# Reshaping an antibody against a Streptomyces anti-sigma-factor antagonist

The starting design is an antibody Fv set against two helices of an anti-sigma-factor antagonist from Streptomyces, possibly a single domain of that protein. All structures and all verdicts on binding come from computation, not experiment.

Target: MDLHGDRAAIRLTGEVDLGTAPGLRRAICACLGQHRPCALDLHLAEVSFCDCTGLNTLLWARLEAADAGAALVVRGPLQSGVARLLSVTGTDTVLGPLAA

Starting design: VH: EVKLVESGGGLVKPGGSLKLSCAASGFTSDLYRDSWVRQSPEKRLEWVAEVNQPINKAYYPDTVTGRFTISRDNAKNILYLEMSSLRSEDTAMYYCTRRDFETDYGPYFDYWGQGTLVTVSA VL: DILLTQSPASLSASVGETVTITCRASENRFNFLAWYQQKQGKSPQLLVYNANNLAEGVPSRFSGSGSDTQFSLKINTLQPEDFGTYYCQHRSLGSTTFGGGTKLEIK

This is the structural model for those sequences.
Amino acid sequence: MDLHGDRAAIRLTGEVDLGTAPGLRRAICACLGQHRPCALDLHLAEVSFCDCTGLNTLLWARLEAADAGAALVVRGPLQSGVARLLSVTGTDTVLGPLAA
Amino acid sequence: EVKLVESGGGLVKPGGSLKLSCAASGFTSDLYRDSWVRQSPEKRLEWVAEVNQPINKAYYPDTVTGRFTISRDNAKNILYLEMSSLRSEDTAMYYCTRRDFETDYGPYFDYWGQGTLVTVSA
Amino acid sequence: DILLTQSPASLSASVGETVTITCRASENRFNFLAWYQQKQGKSPQLLVYNANNLAEGVPSRFSGSGSDTQFSLKINTLQPEDFGTYYCQHRSLGSTTFGGGTKLEIK
Repeated sequence: MDLHGDRAAIRLTGEVDLGTAPGLRRAICACLGQHRPCALDLHLAEVSFCDCTGLNTLLWARLEAADAGAALVVRGPLQSGVARLLSVTGTDTVLGPLAA
Repeated sequence: EVKLVESGGGLVKPGGSLKLSCAASGFTSDLYRDSWVRQSPEKRLEWVAEVNQPINKAYYPDTVTGRFTISRDNAKNILYLEMSSLRSEDTAMYYCTRRDFETDYGPYFDYWGQGTLVTVSA
Repeated sequence: DILLTQSPASLSASVGETVTITCRASENRFNFLAWYQQKQGKSPQLLVYNANNLAEGVPSRFSGSGSDTQFSLKINTLQPEDFGTYYCQHRSLGSTTFGGGTKLEIK
């Protein structure tokens, strides 16, 4: 029986939007499948832009992580535009307590 | 050109068993989730099974848990639904569906087969 | 569990009219709401995703709107091919639910 339950981390940089979302979805699925973590940390400190497509991708990641038995944790500090998007949409409460 | 084709439906008595198949063809993505969705004679839609292929894990609503088993033969690209302890309320058209994560559609059913009918009747 | 209340359950309209169908969720923290169209004798097909985005090939006379718990599908200038049944669907953590459907009939 392989051991699972390690934390995994993905660092995001630049934009999270329509153009980058497919690559992000693939990276998250590969991480969850290969490492089978109990928690997945998404580090967003270097994300300079996120739109509604990017936000939906983060919410999708939470759904997929939960299905795989992992708690998704968004790590900051968030850049001001990204922080405002999460706050205005109320998604900061849905993504759980943002550790940043 | 993508296709999902269900088979294996039929008439079965209460308490019986049935195995459905769904053959997938024409898909180029290797990142997807397959599901079964059924439609009752009253035209109500209900999700009844999903498999997370990368982690080989299956999910069911309470209405079918313990009675239905979803599985996938990756080499043949065939999705299965094994149904046991069938009840009259399981009478429905059973659709095979696929979520393709290379599209923007996200957690929605963007591909549907034509359906296969299961009738549970004494 | 999220309950989806679709209204009306059925609707009669003429070609050329504009109709609106609604879907109310008991809770919703994301715009993970979709609309499906099912023509008679066919399987459902994705029409709108993420509340307001049209799926590929869907005519612009369709539009989705809404957020939080209140969502609408609007069909401008009905065409003969638009008659059928429409379903909303909500996806959230650990839950997938369909609305009860709205049958759109020709008057």

Residues are numbered sequentially along each chain, not by an antibody scheme. The heavy chain meets target R25, R26 and C29 on one helix, and target W60, E64 and D67 on the other. The light chain adds a largely nonpolar patch against target L59, W60, L63, A66 and V94. Each variant is built on the best design so far and compared with it.

## Heavy-chain N52K

What happens when a small amide in CDR-H2 becomes a long, positive lysine? N52K ranks far lower. The asparagine only grazes target E64, and with lysine the complex cannot be modelled with confidence. A positive charge might seem to suit that glutamate, but heavy-chain R33 and R99 already pair with it, so another may crowd the site.

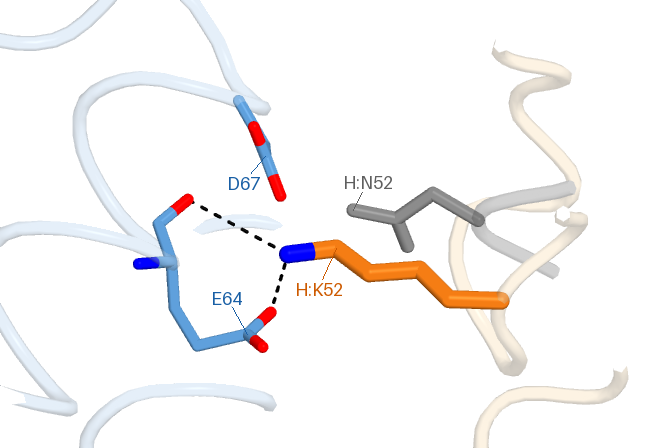
Heavy-chain N52K near target E64 and D67, with the old side chain gray, the new one orange and target residues blue. These views use one predicted model apiece and draw its polar contacts as dashes; the text goes by what most predictions agree on, which may be fewer bonds.

## Heavy-chain Y59Q

How does glutamine fare in place of this CDR-H2 tyrosine? The variant ranks lower. Tyrosine lies against target D67 and hydrogen-bonds to its backbone, whereas glutamine hardly reaches it. The rigid ring probably supplies both a contact surface and a well-placed hydroxyl.

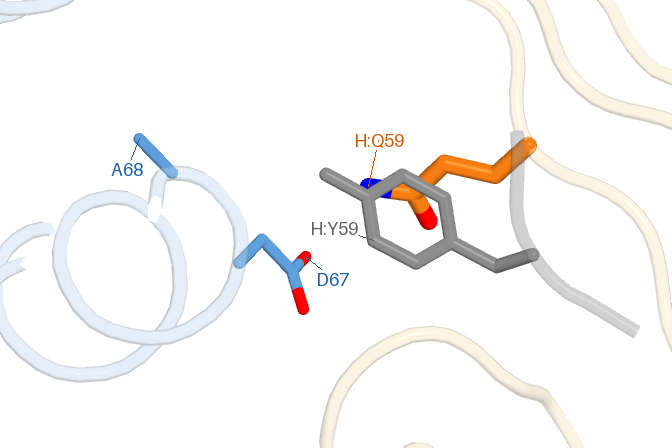
Heavy-chain Y59Q with target D67 and A68.

## Heavy-chain F101W

What does a larger ring do in CDR-H3? F101W ranks lower. Both rings rest against target C29, W60 and E64, but the backbone hydrogen bond from this position to target R25 disappears. So do the links from heavy-chain D30 to target R26 and from heavy-chain K57 to target D67.

Heavy-chain R33 gains a salt bridge and close contact with target D67, and heavy-chain P107 reaches target W60. The extra bulk seems to shift the interface at a net cost.

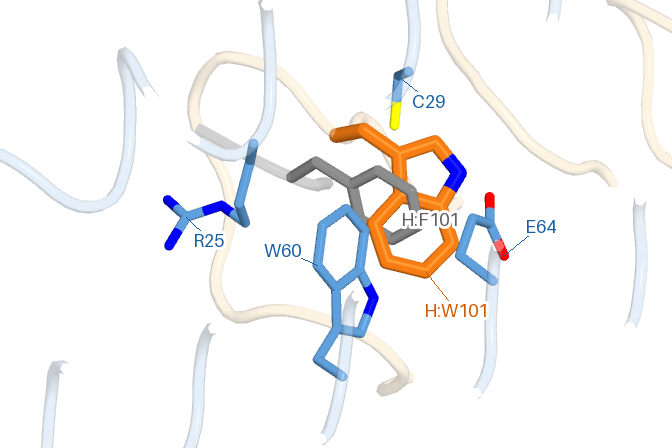
Heavy-chain F101W among target R25, C29, W60 and E64.

## Heavy-chain R99H

How does histidine compare with arginine near the base of CDR-H3? It ranks far lower. Arginine forms a salt bridge with target E64, while the variant has no reliable placement on the target. Histidine is shorter and mostly neutral, which likely makes it a poor partner for that acid.

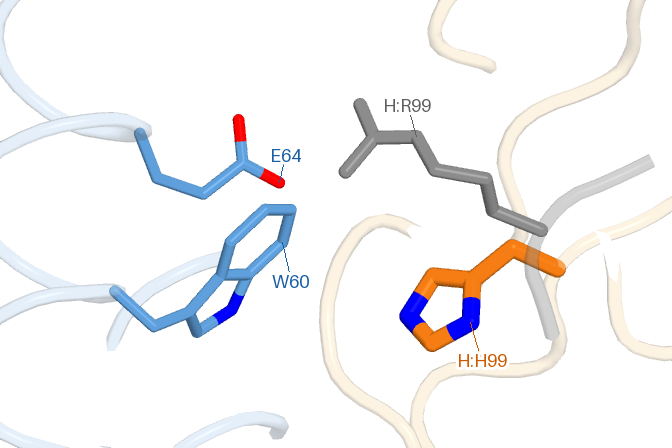
Heavy-chain R99H beside target W60 and E64.

## Heavy-chain L31F

What comes of trading one hydrophobic residue for another in CDR-H1? L31F falls to a far lower rank. Leucine nestles against target R26 and C29, but phenylalanine leaves the binding mode uncertain. A broad, flat ring may not fit the space that a branched side chain fills.

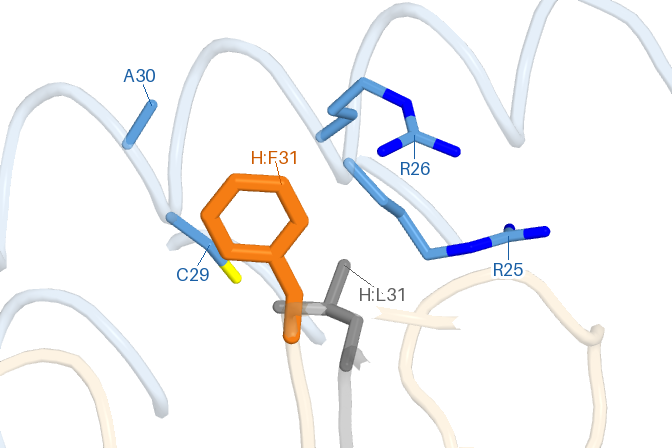
Heavy-chain L31F with target R25, R26, C29 and A30.

## Heavy-chain D30N

And if the neighboring aspartate keeps its shape but loses its charge? The result ranks lower. Aspartate makes a salt bridge with target R26, whereas asparagine holds no lasting contact with the target. With size nearly unchanged, the charge appears to be what counts.

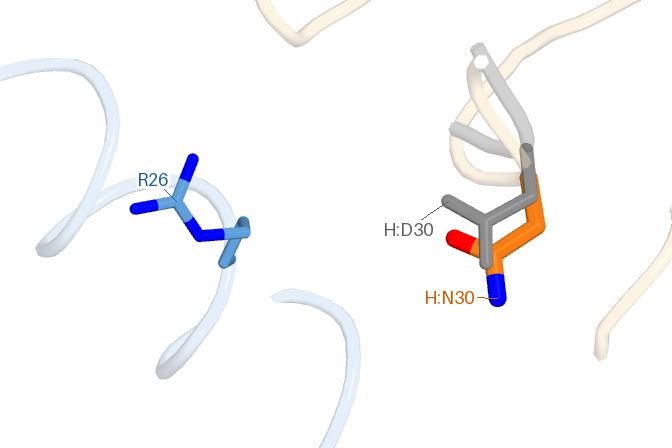
Heavy-chain D30N and target R26.

## Heavy-chain R33K

Are arginine and lysine interchangeable at this CDR-H1 position? No, R33K ranks far lower. Arginine pairs with target E64, and with lysine no dependable complex emerges. The charge is the same, so the difference may lie in arginine's reach and its flat tip, which can donate several hydrogen bonds.

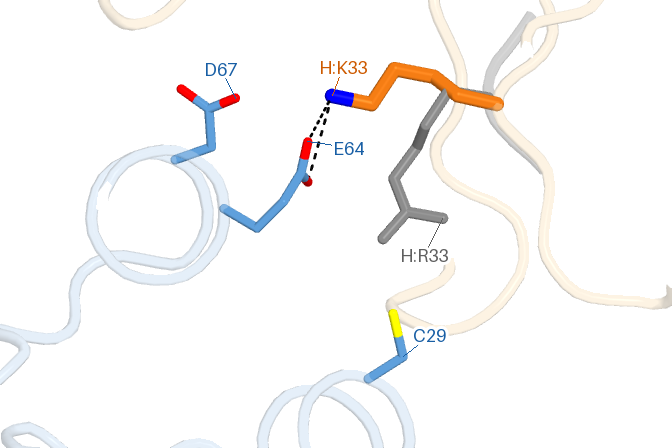
Heavy-chain R33K near target C29, E64 and D67.

## Heavy-chain F101P

What does proline do in place of the CDR-H3 phenylalanine? This variant ranks far lower, and its position on the target is unresolved. Proline removes the aromatic ring that sits against target C29, W60 and E64. It also constrains a backbone that hydrogen-bonds to target R25, and either change could be responsible.

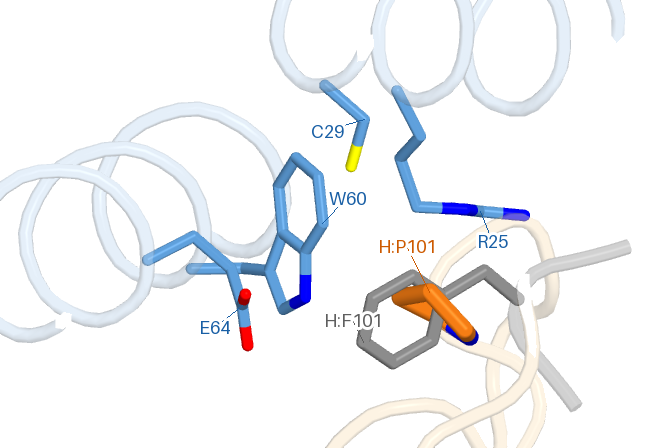
Heavy-chain F101P, laid onto the earlier design's pose, with target R25, C29, W60 and E64.

## Heavy-chain I55A

How does the design respond when a CDR-H2 isoleucine shrinks to alanine? I55A ranks far lower. Isoleucine leans on target R36 and A68, and the alanine variant yields no trustworthy pose. A lone methyl group is probably too small to fill that space.

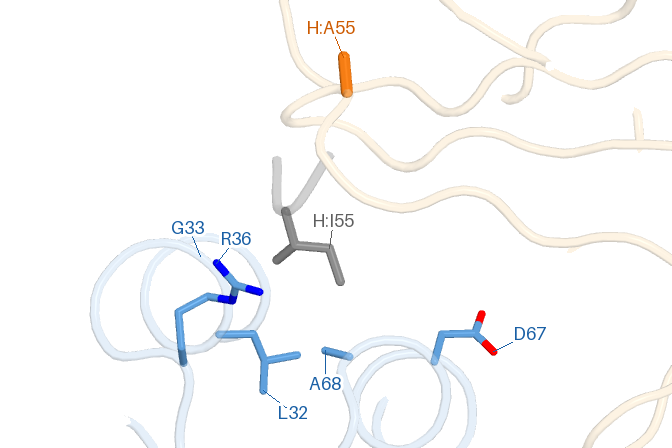
Heavy-chain I55A, laid onto the earlier design's pose, with target L32, G33, R36, D67 and A68.

## Light-chain R91H

What follows when an arginine in CDR-L3 becomes histidine? The design ranks far lower. The arginine forms a salt bridge with target D67, while the histidine variant cannot be placed with any certainty. Lost length, lost charge or both could explain this.

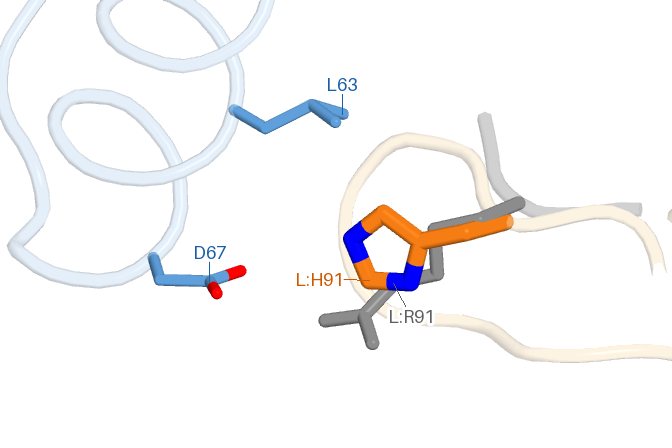
Light-chain R91H, laid onto the earlier design's pose, with target L63 and D67.

## Heavy-chain I55V

What about valine, just one carbon smaller than the CDR-H2 isoleucine? I55V also ranks far lower, again without a convincing model of the complex. Valine keeps the branching and the nonpolar character. Together with the alanine result, this suggests that the contact with target R36 and A68 needs isoleucine's full length.

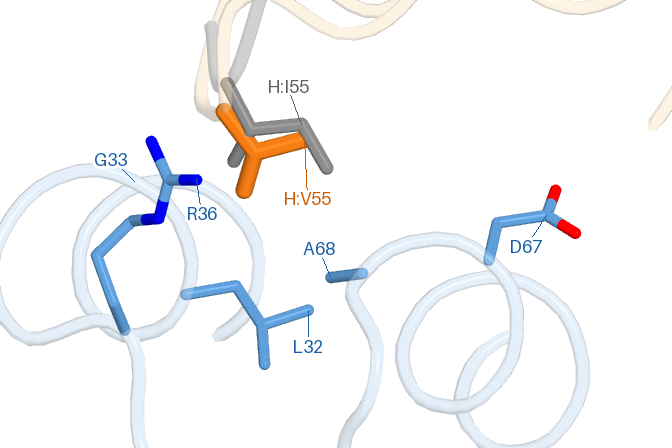
Heavy-chain I55V with target L32, G33, R36, D67 and A68.

## Heavy-chain E50D

What is the effect of shortening an acidic side chain in CDR-H2? E50D ranks lower. Glutamate sits close to the like charge of target D67, and aspartate withdraws from the target, which might be expected to help. Heavy-chain R33 also gains a salt bridge to target D67, and light-chain F30 meets target T91.

However, heavy-chain K57 loses its hydrogen bond to the backbone of target D67. The glutamate may help position its positively charged neighbors.

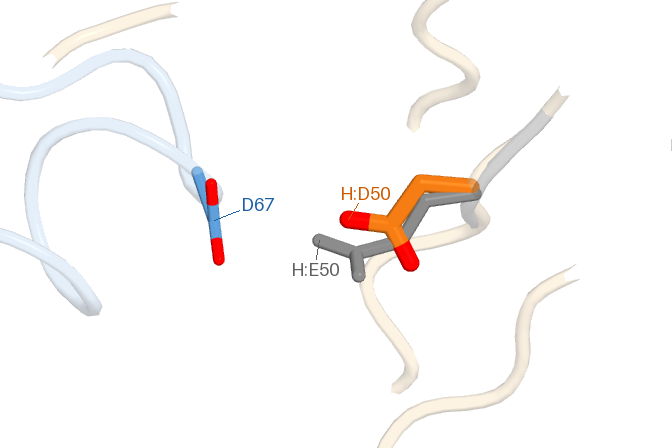
Heavy-chain E50D and target D67, with the old binder laid onto the new pose.

## Heavy-chain F101Y

What changes when the CDR-H3 phenylalanine acquires a hydroxyl? The tyrosine variant ranks lower. It keeps the backbone bond to target R25 and the contacts with target C29 and W60, but now hydrogen-bonds to target E64 instead of simply resting against it. Heavy-chain R33 adds a salt bridge to target D67. These contacts do not explain the drop, though burying a polar group may carry a cost.

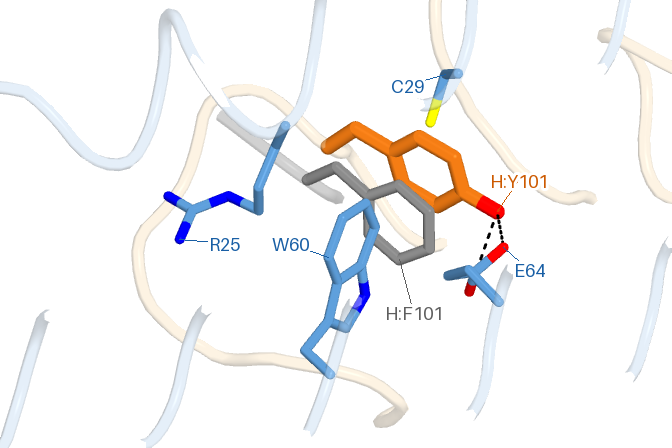
Heavy-chain F101Y among target R25, C29, W60 and E64.

## Heavy-chain F101H

How does a smaller, polar ring do at the same position? F101H ranks lower. Histidine keeps all of phenylalanine's contacts, and light-chain N50 newly touches target N56, so no missing contact accounts for the result. Taken together, tryptophan, proline, tyrosine and histidine suggest that this site prefers a nonpolar ring of phenylalanine's size.

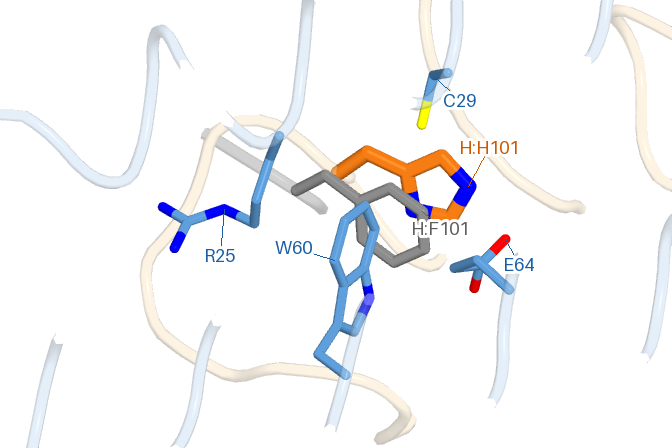
Heavy-chain F101H with target R25, C29, W60 and E64.

## Heavy-chain T103I

What if a CDR-H3 threonine gives way to nonpolar isoleucine? The replacement ranks lower. Threonine's backbone hydrogen-bonds to target R25, whereas isoleucine merely brushes that residue. Since the lost bond involves the backbone, the side chain probably acts through the shape of the loop.

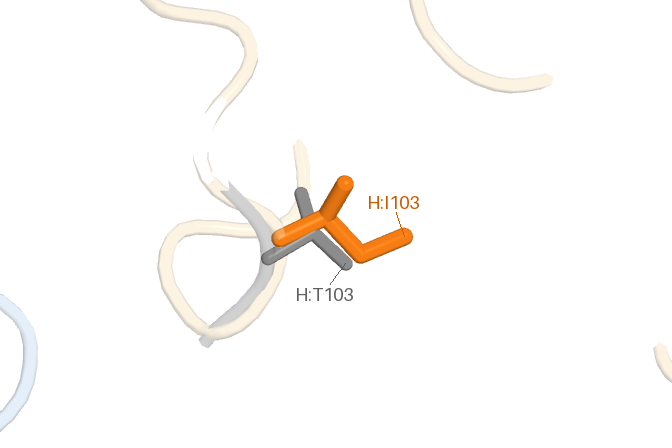
Heavy-chain T103I, with no target residue close enough to be drawn.

## Heavy-chain P54G

What happens when a rigid proline in CDR-H2 becomes a flexible glycine? P54G ranks higher and is carried forward in the best design so far. Either residue only skims target G33, so the local contact does not explain the gain. Elsewhere, heavy-chain P107 settles against target W60, and light-chain F30 reaches target G90. A freer loop may let the whole antibody seat itself better.

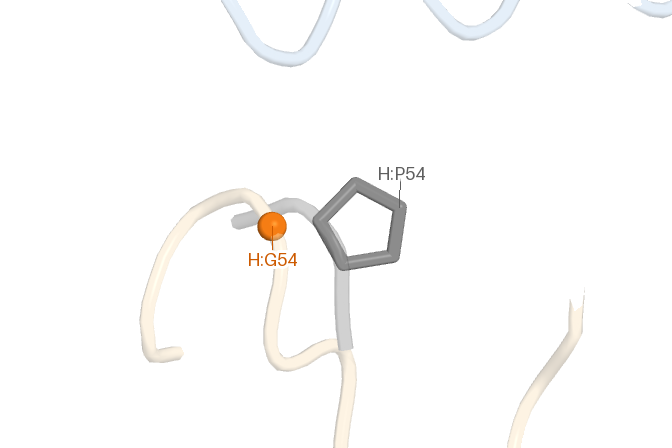
Heavy-chain P54G, with no target residue near enough to appear.

## Heavy-chain D104E

With P54G in place, what does lengthening a CDR-H3 aspartate do? D104E ranks higher, and the best design so far now carries both replacements. Glutamate preserves the salt bridge to target R25 and adds contacts with target L18 and T53. Its extra methylene seems to provide reach without giving up the charge pair.

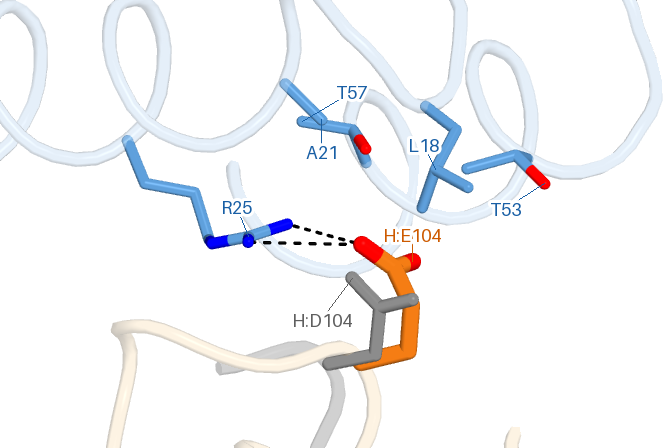
Heavy-chain D104E with target L18, A21, R25, T53 and T57.

## Heavy-chain G106P

How does the design take to proline in place of a CDR-H3 glycine? G106P ranks far lower and is not kept. Glycine has no persistent contact with the target, while proline presses against target R25 and W60. Yet target R25 loses both its salt bridge with heavy-chain E104 and its hydrogen bond to the backbone of heavy-chain E102. Proline probably distorts the loop or displaces the arginine.

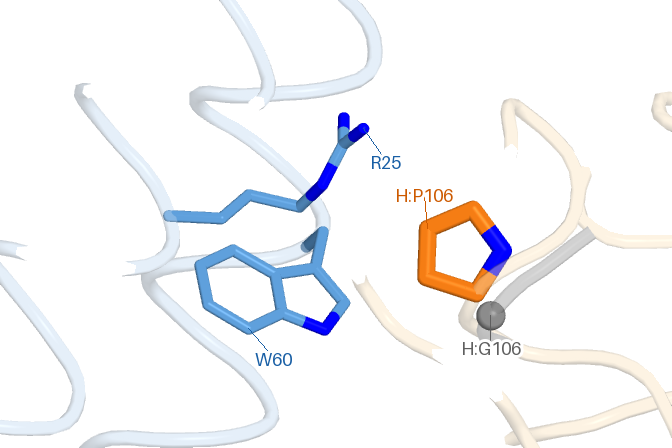
Heavy-chain G106P beside target R25 and W60.

## What the target wants from a binder

The best design overall is heavy-chain P54G+D104E. It ranks far higher than the start, and its predicted interface is moderately confident.

Final design: VH: EVKLVESGGGLVKPGGSLKLSCAASGFTSDLYRDSWVRQSPEKRLEWVAEVNQGINKAYYPDTVTGRFTISRDNAKNILYLEMSSLRSEDTAMYYCTRRDFETEYGPYFDYWGQGTLVTVSA VL: DILLTQSPASLSASVGETVTITCRASENRFNFLAWYQQKQGKSPQLLVYNANNLAEGVPSRFSGSGSDTQFSLKINTLQPEDFGTYYCQHRSLGSTTFGGGTKLEIK

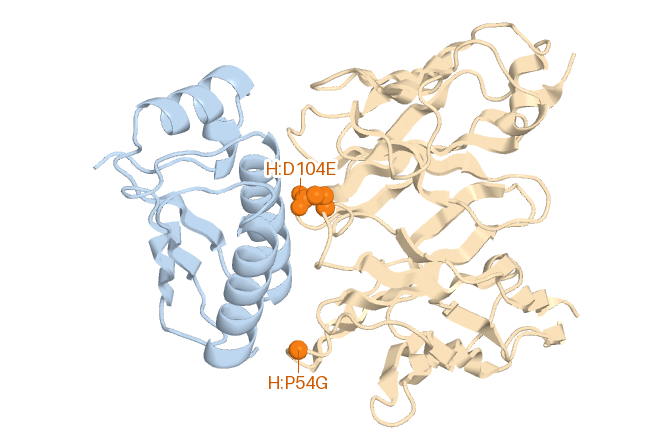
The whole final complex, with the target pale blue, the binder pale orange and the side chains that differ from the start as orange spheres.

The predictions favor acids facing the target's arginines: heavy-chain D30 and E102 for target R26, and the longer glutamate at heavy-chain 104 for target R25. On the other helix, they favor arginines at heavy-chain 33 and 99 for target E64, with heavy-chain K57 and Y59 holding the backbone of target D67. Arginine is also preferred to histidine at light-chain 91, although in the final model it lies against target L63 and no longer pairs with target D67.

Nonpolar contacts appear to need a close fit. The preferred residues are phenylalanine at heavy-chain 101, between target C29 and W60, leucine at heavy-chain 31 and isoleucine at heavy-chain 55. Light-chain F30, F32 and L93 cover the adjoining surface, but no variant tests them.

The predictions also favor glycine over proline at heavy-chain 54 and 106, and keeping heavy-chain E50 and T103. They argue against lysine at heavy-chain 52, against assuming that similar side chains are interchangeable, and against new contacts that come at the expense of the bonds to target R25.